# Nanobody variants against a bacterial cupin domain

An arginine in a loop of the target, a bacterial cupin domain, met the starting nanobody where CDR1, CDR3 and the framework came together. A proline, a glycine and a glutamate followed it along the loop. All structures and changes in binding described here were computed, and none was checked by experiment.

Target sequence: MTARHITWTRDQASGRGEFEGAEFGSEVSIIFTRIDRPGEGPELHRHPYSETFIIRRGTVVFSDGISSFEASAGAVVVVPAGVPHRFTSKSEHLEMIDIHASGNFVTEWLDRPTESSQQAERSHAGHDDWPRQRA

Starting nanobody: QVQLQESGGGLVQPGGSLRLSCAASGFTLSKFGNYWVRQAPEKGLEWVSTISGGDGVTYYKDSVKGRFTVSRDNAKNTLYLQMNSLKPEDAAQYYCATTIMRLGLQTEYRGQGTQVTVSS

Co-folded model of the target and the binder:
Amino acid sequence: MTARHITWTRDQASGRGEFEGAEFGSEVSIIFTRIDRPGEGPELHRHPYSETFIIRRGTVVFSDGISSFEASAGAVVVVPAGVPHRFTSKSEHLEMIDIHASGNFVTEWLDRPTESSQQAERSHAGHDDWPRQRA
Amino acid sequence: QVQLQESGGGLVQPGGSLRLSCAASGFTLSKFGNYWVRQAPEKGLEWVSTISGGDGVTYYKDSVKGRFTVSRDNAKNTLYLQMNSLKPEDAAQYYCATTIMRLGLQTEYRGQGTQVTVSS
């Protein structure tokens, strides 16, 4: 059997984890996301590949900086490659599975969430010390 | 270097008002979601209110809706919680906090808290 498996550990960050698929011969990478408080979420960003969110618990708001929509448990949200996005929990306990269509995480963080900064700039060299979600 | 410092707690009678402040240094509050949590004796931390990064959308626990207002002064890098119509069950140590999320990495910064006491 040449299939491989991974068990992610849920020590202190219960319901959270991630892996890059390239290590295991996969073309997708996965983040297991849990947000405990409404109004929390990442800054605006984009990827050179599509990203798919499976909402397992709670309600989340997705935004591209111009418009937004809500998604609840049972929904699947797809963000196409190159599209700026952020998400914000609307509920006290959001859980979702976040699938990146890439064997490695590649993220362009958009520093200015103003109208002038919506024309995104690719910046790999923006900050050398920030982890790429490897641990 | 990142710091959050709460102030404005105190003793108030039921029905009274208090305004909590949370001064932030070492990072820009408006880039992230900022929230208030509280801890009463024999209770765990309870989420109270959040103001989102960027667009400043506010969220409230049902028990405080209509009585509490969260706001942010971006020029002063300061988060506020206006608490009106205070009840005995609102008595708690109040903390301001910010969680910075980068993909799967979540880092919480939380202040030392300020005490709110409601006595009849």
């Amino acid at each position: 059997m040449t299939a491989r498996h991974i068990t992610w550990t849920r020590d202190q960050a219960s319901g959270r984890g991630e892996f890059e698929g390239a290590e295991f011969g996969s073309e997708v990478s996965i983040i297991f996301t849990r947000i405990d408080r409404p109004g929390e979420g990442p800054e605006l960003h984009r990827h050179p590949y599509s990203e798919t969110f499976i909402i397992r618990r709670g309600t989340v708001v997705f935004s591209d900086g111009i418009s937004s929509f809500e998604a609840s448990a049972g929904a699947v949200v797809v963000v196409p490659a190159g599209v700026p996005h952020r998400f914000t929990s609307k509920s006290e306990h959001l859980e979702m599975i976040d699938i990146h269509a890439s064997g490695n995480f590649v993220t362009e963080w958009l520093d200015r969430p103003t109208e002038s900064s919506q024309q995104a700039e690719r910046s790999h060299a923006g900050h050398d010390d920030w982890p790429r979600q490897r641990a | 270097q990142v710091q959050l410092q709460e102030s404005g707690g105190g003793l108030v009678q039921p029905g009274g008002s208090l305004r909590l402040s949370c001064a932030a240094s070492g990072f820009t509050l408006s880039k992230f979601g900022n929230y208030w949590v509280r801890q009463a004796p024999e209770k765990g931390l309870e989420w109270v209110s959040t103001i989102s990064g960027g667009d400043g959308v506010t969220y409230y626990k049902d028990s405080v809706k209509g009585r509490f207002t969260v706001s942010r002064d971006n020029a002063k890098n300061t988060l506020y919680l206006q608490m009106n119509s205070l009840k005995p069950e609102d008595a708690a140590q109040y903390y301001c906090a910010t969680t910075i999320m980068r993909l799967g990495l979540q880092t919480e910064y939380r202040g030392q808290g300020t005490q709110v006491t409601v006595s009849s």

Numbering is sequential along each chain and follows no antibody scheme. Each step was made on, and compared with, the current lead, initially the starting nanobody.

## 1. T50F and G104Y

The predicted effect of T50F with G104Y was strongly negative. In CDR2, T50 had hydrogen-bonded to the backbone of target P38, while G104 in CDR3 had grazed target E18, I31 and Q133. The variant could not be placed reliably; the lost hydroxyl or either new ring may have been responsible.

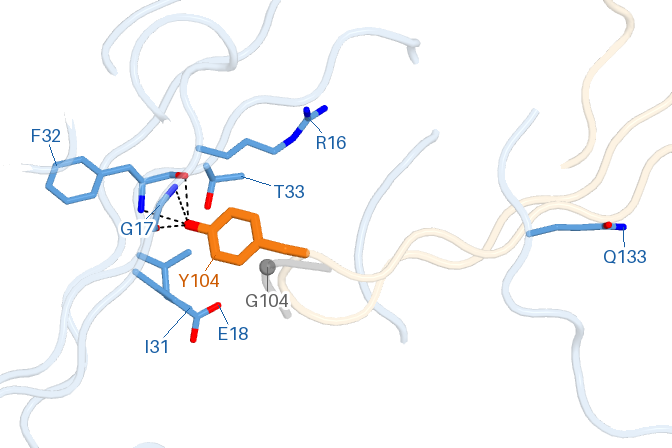
G104Y near target E18, I31 and Q133, with the old side chain gray, the new one orange and target residues blue. Throughout, dashed lines are the polar contacts of just the one model drawn; the discussion ignores those that don't recur across predictions.

## 2. Y35R, G104Y and E108W

Together, Y35R, G104Y and E108W were computed to be highly unfavorable. Target R37 had received a hydrogen bond from Y35 in CDR1 and a salt bridge from E108 in CDR3. No dependable pose emerged, plausibly because both partners were replaced, one by a like charge, although G104Y could also have contributed.

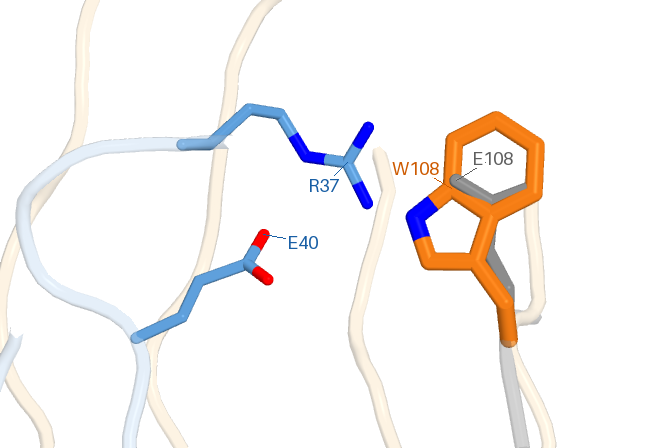
E108W overlaid on the earlier pose, beside target R37 and E40.

## 3. Y59A, R102F and L103V

Combining Y59A, R102F and L103V was expected to reduce affinity sharply. Y59 in CDR2 had rested against target P38, G39 and K90. In CDR3, R102 had paired with target E43, and L103 had contacted target I31, F105 and Q133. Lost surface and lost charge were both possible causes, but the new pose was uncertain.

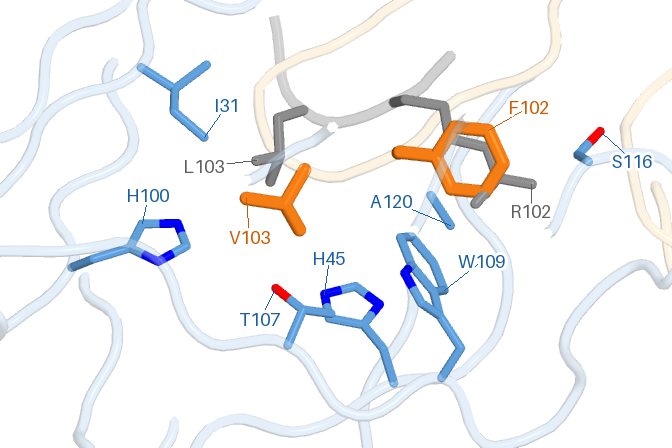
L103V and R102F with target residues including I31, H45 and W109.

## 4. Q106A

Q106A alone was expected to hurt badly. This CDR3 glutamine had hydrogen-bonded to target R16 and the backbone of target R34. Alanine's methyl group can make neither bond, which may explain why no convincing complex was found.

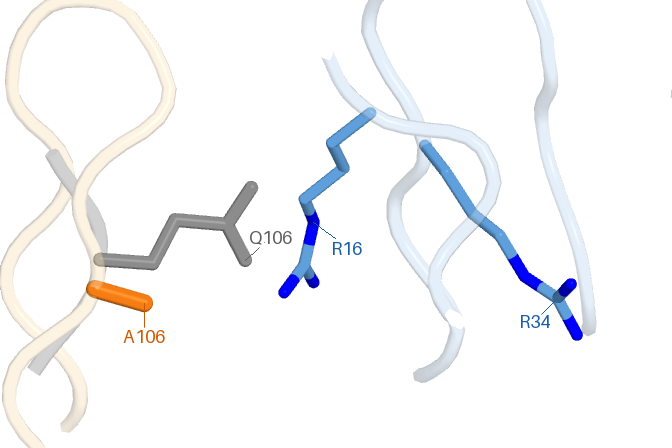
Q106A beside target R16 and R34.

## 5. T50W

T50W had a large negative predicted effect. The binder's threonine had fitted against target P38 and G39 while bonding to the loop backbone. The variant had no trustworthy pose, but an indole was probably too large for this spot, as phenylalanine may have been in step 1.

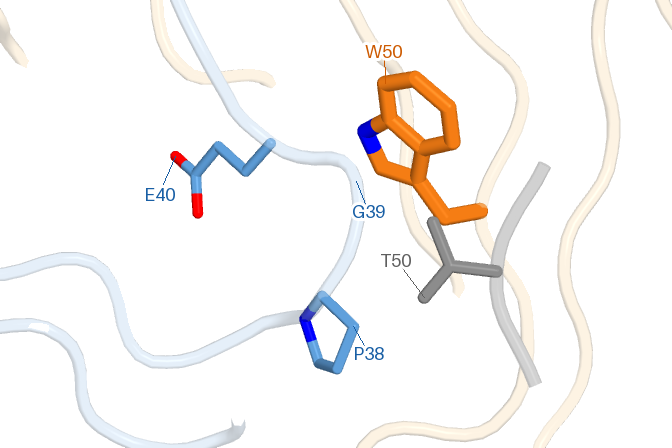
T50W at target P38, G39 and E40.

## 6. F32E, Y59L and R102Y

The set F32E, Y59L and R102Y was computed to be very unfavorable. Target E43 had touched F32 in CDR1 and formed a salt bridge with binder R102. An added acid and a missing base could have made that patch repulsive, while leucine offered target P38 and G39 no flat ring. No reliable pose distinguished these explanations, and the starting nanobody remained the current lead.

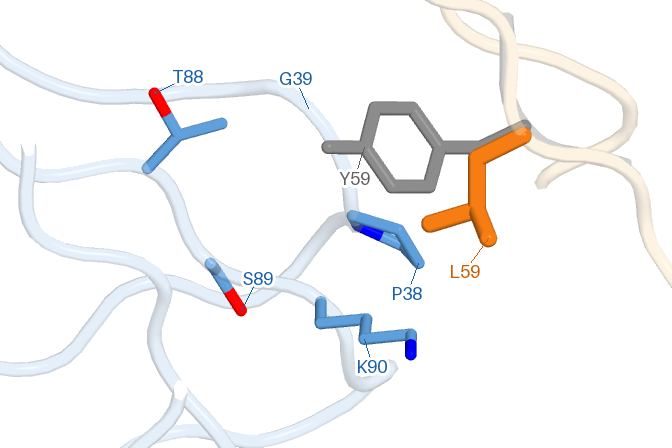
Y59L overlaid on the earlier pose, near target P38, G39 and K90.

## 7. Q106R

Q106R was expected to enhance affinity, and the variant became the current lead. Arginine traded glutamine's hydrogen bonds for a salt bridge with target E40, despite lying near the positive target residues R16 and R37. The pose shifted, bringing binder T99 and M101 against E40 and breaking the bond from binder Y35 to R37. The gains around E40 apparently outweighed the costs in this setting.

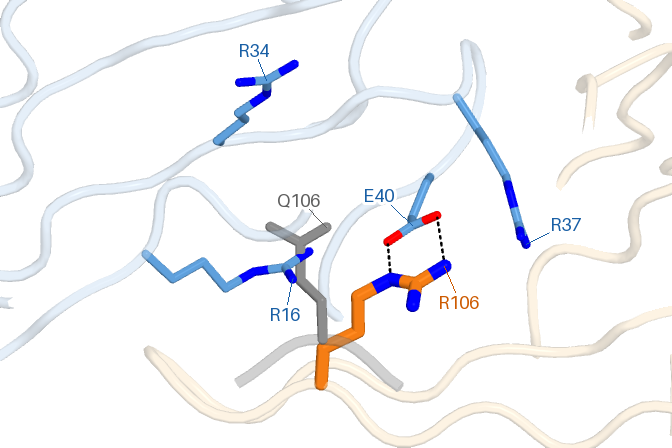
Q106R among target R16, R34, R37 and E40.

## 8. M101Y and L103G

For M101Y with L103G, both in CDR3, the predicted effect was positive, and the pair was carried forward. Like methionine, tyrosine lay along target E40, G41 and P42, but it added a hydrogen bond to E40, contact with target W109 and a backbone hydrogen bond to target E43. Glycine gave up leucine's contacts with target I31 and F105, and the binder shifted. Either tyrosine's polar ring or glycine's flexibility could have supplied the benefit.

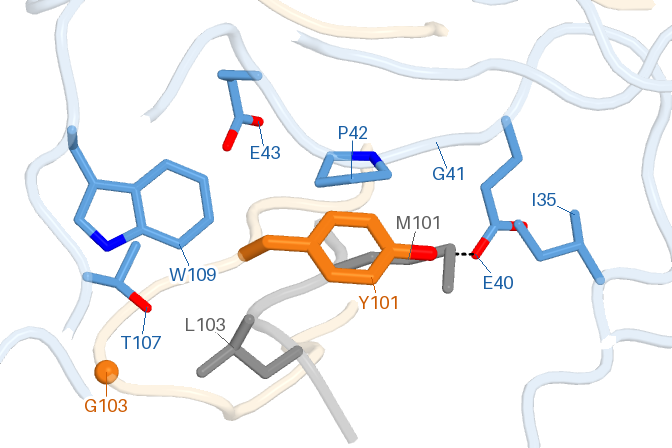
M101Y and L103G with target E40, G41, P42, E43 and W109.

## 9. Y59K

A steep reduction in affinity was expected from Y59K. The binder's tyrosine had covered target P38, G39 and K90. Lysine removed the ring and may have brought a like charge toward K90, although its placement was unresolved. This single change suggested that losing Y59 had also mattered in steps 3 and 6.

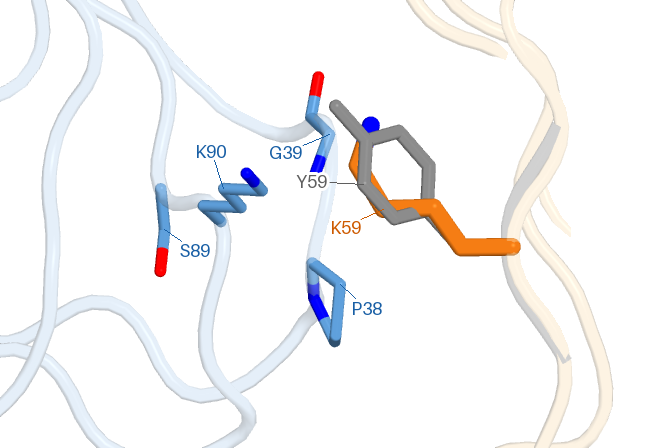
Y59K overlaid on the earlier pose, near target P38, G39 and K90.

## 10. T28H, F32Y and Y101D

T28H, F32Y and Y101D were jointly computed to be strongly unfavorable. In CDR1, T28 had made no lasting contact and F32 had leaned on target E43. Aspartate at binder position 101 would replace a broad ring with a negative charge beside target E40. That was a plausible cause, but it was not isolated, and the complex could not be modelled with confidence.

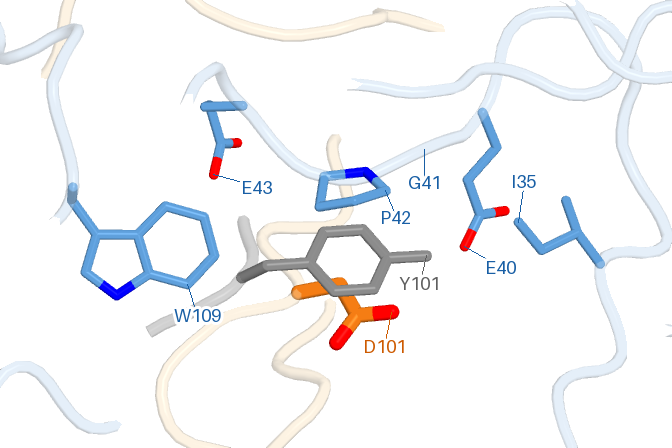
Y101D overlaid on the earlier pose, beside target E40, P42 and E43.

## 11. F32K

F32K was expected to hurt. Lysine kept contact with target E43 and added a salt bridge to it, but also approached the positive target R112. As the pose moved, the backbone hydrogen bond of binder Y101 switched from E43 to R112. The new ion pair apparently did not repay the repulsion and the lost ring.

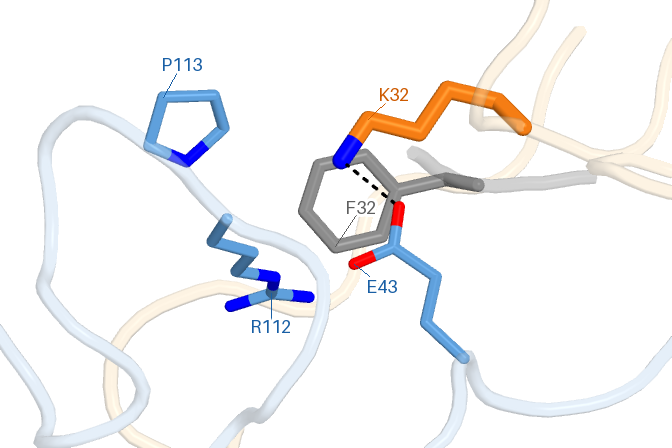
F32K near target E43, R112 and P113.

## 12. Y109L

The predicted effect of Y109L was negative. This CDR3 tyrosine had only brushed target W130 and P131, whereas leucine settled against W130. That closer contact did not explain the outcome, though the binder also shifted and its Y101 lost the backbone bond to target E43.

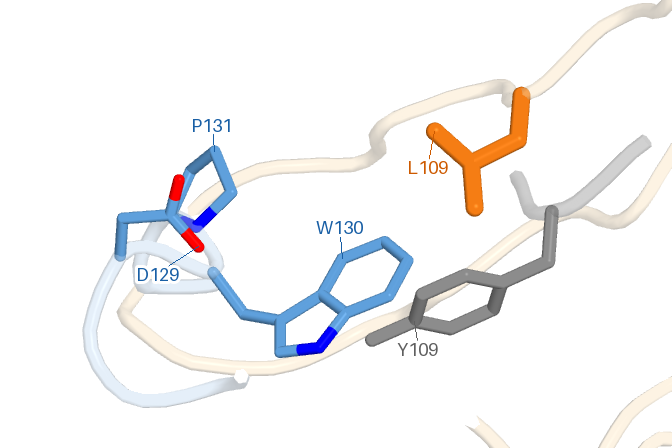
Y109L beside target D129, W130 and P131.

## 13. F32M and G104Q

Pairing F32M with G104Q was expected to reduce affinity, so the step 8 design remained the current lead. Methionine scarcely reached target E43, where phenylalanine had rested, while glutamine gained contact with target F105. The pose shifted, and binder Y101 again lost its bond to E43. As in step 11, removing the ring may have been costly, but the glutamine could not be excluded.

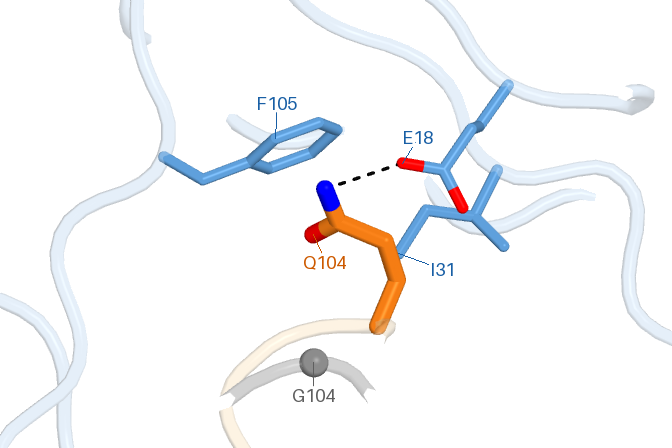
G104Q near target E18, I31 and F105.

## 14. R106Q

R106Q, the reverse of step 7, was computed to be favorable and was kept. Glutamine surrendered the salt bridge with target E40, removed a like charge near target R37 and restored the bonds to target R16 and R34. In the shifted pose, binder Y35 and T99 both hydrogen-bonded to R37. Binder Y101 lost its backbone bond to target E43 here too, so that bond was evidently dispensable.

Each direction of this exchange had now been favored once. Only M101Y and L103G separated the two backgrounds, so perhaps arginine had less to offer once tyrosine was bonding to E40.

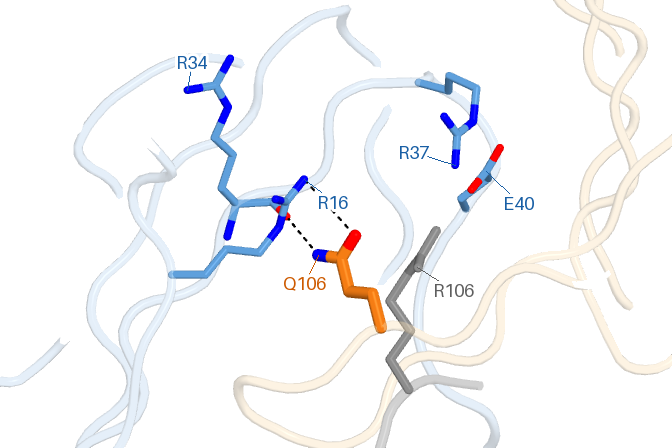
R106Q among target R16, R34, R37 and E40.

## 15. K31R, I100V and L105T

K31R, I100V and L105T together were expected to help, and all entered the current lead. In CDR1, K31 had simply touched target D111, whereas arginine formed salt bridges with target E43 and D128. In CDR3, valine preserved isoleucine's contact with target W130, while threonine lost leucine's contact with target Q133 and only skimmed target E18. The salt bridges were the likeliest benefit, though no change was tested alone.

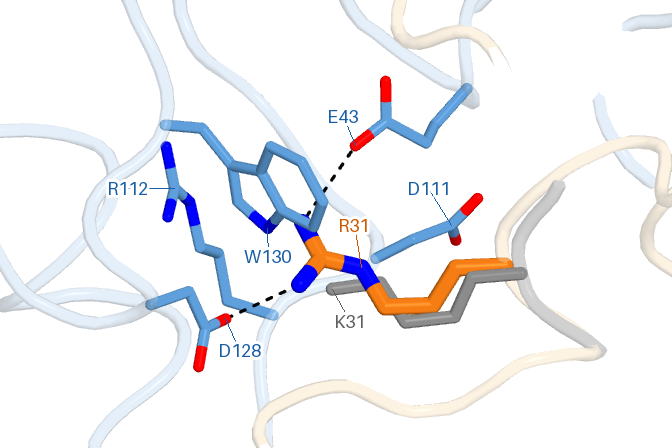
K31R with target E43, D111, R112 and D128.

## 16. G53K

G53K carried a strongly negative predicted effect and was not kept. This CDR2 glycine had made only glancing contact with target G39 and R86. No credible pose was obtained; lysine may have crowded the interface, repelled R86 or strained a turn suited to glycine.

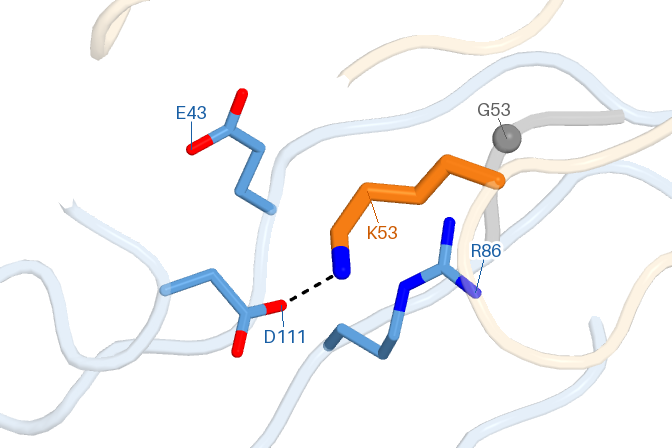
G53K near target E43, R86 and D111.

## The resulting design and the target's preferences

The step 15 design ranked best overall and was computed to be far more favorable than the start. It carried K31R, I100V, M101Y, L103G and L105T, and its interface was predicted with confidence.

Final nanobody: QVQLQESGGGLVQPGGSLRLSCAASGFTLSRFGNYWVRQAPEKGLEWVSTISGGDGVTYYKDSVKGRFTVSRDNAKNTLYLQMNSLKPEDAAQYYCATTVYRGGTQTEYRGQGTQVTVSS

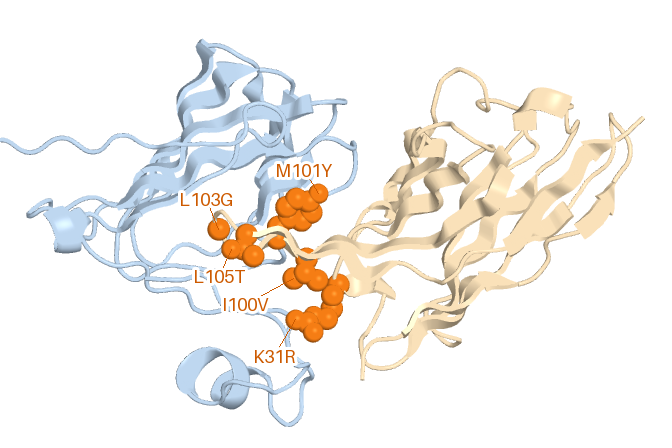
The whole final complex, with the target pale blue, the binder pale orange and side chains that differ from the start as orange spheres.

The predictions favored a binder fitted closely to the target loop from R37 to E43. Target R37 was best served by hydrogen-bonding partners, binder Y35 and T99, with framework W47 alongside. Target P38 and G39 suited a small hydroxyl side chain at binder position 50 and an aromatic ring at 59. Tyrosine at binder position 101 covered target E40 to P42, and in the Y101/G103 background glutamine was preferred at 106, facing target R16 and R34.

Around target E43, the favored design had arginines at binder positions 31 and 102 and phenylalanine at 32. Target W130 was surrounded by binder V2, F27, F32, V100 and Y109, and binder K61 paired with target E92, although several of these positions were never varied alone or at all.

The predictions disfavored bulk at binder position 50, lysine at 32, 53 or 59, alanine at 106 and leucine at 109. Acids facing target E40 or E43 and larger residues at binder position 104 also looked worth avoiding, though that evidence came only from combined changes.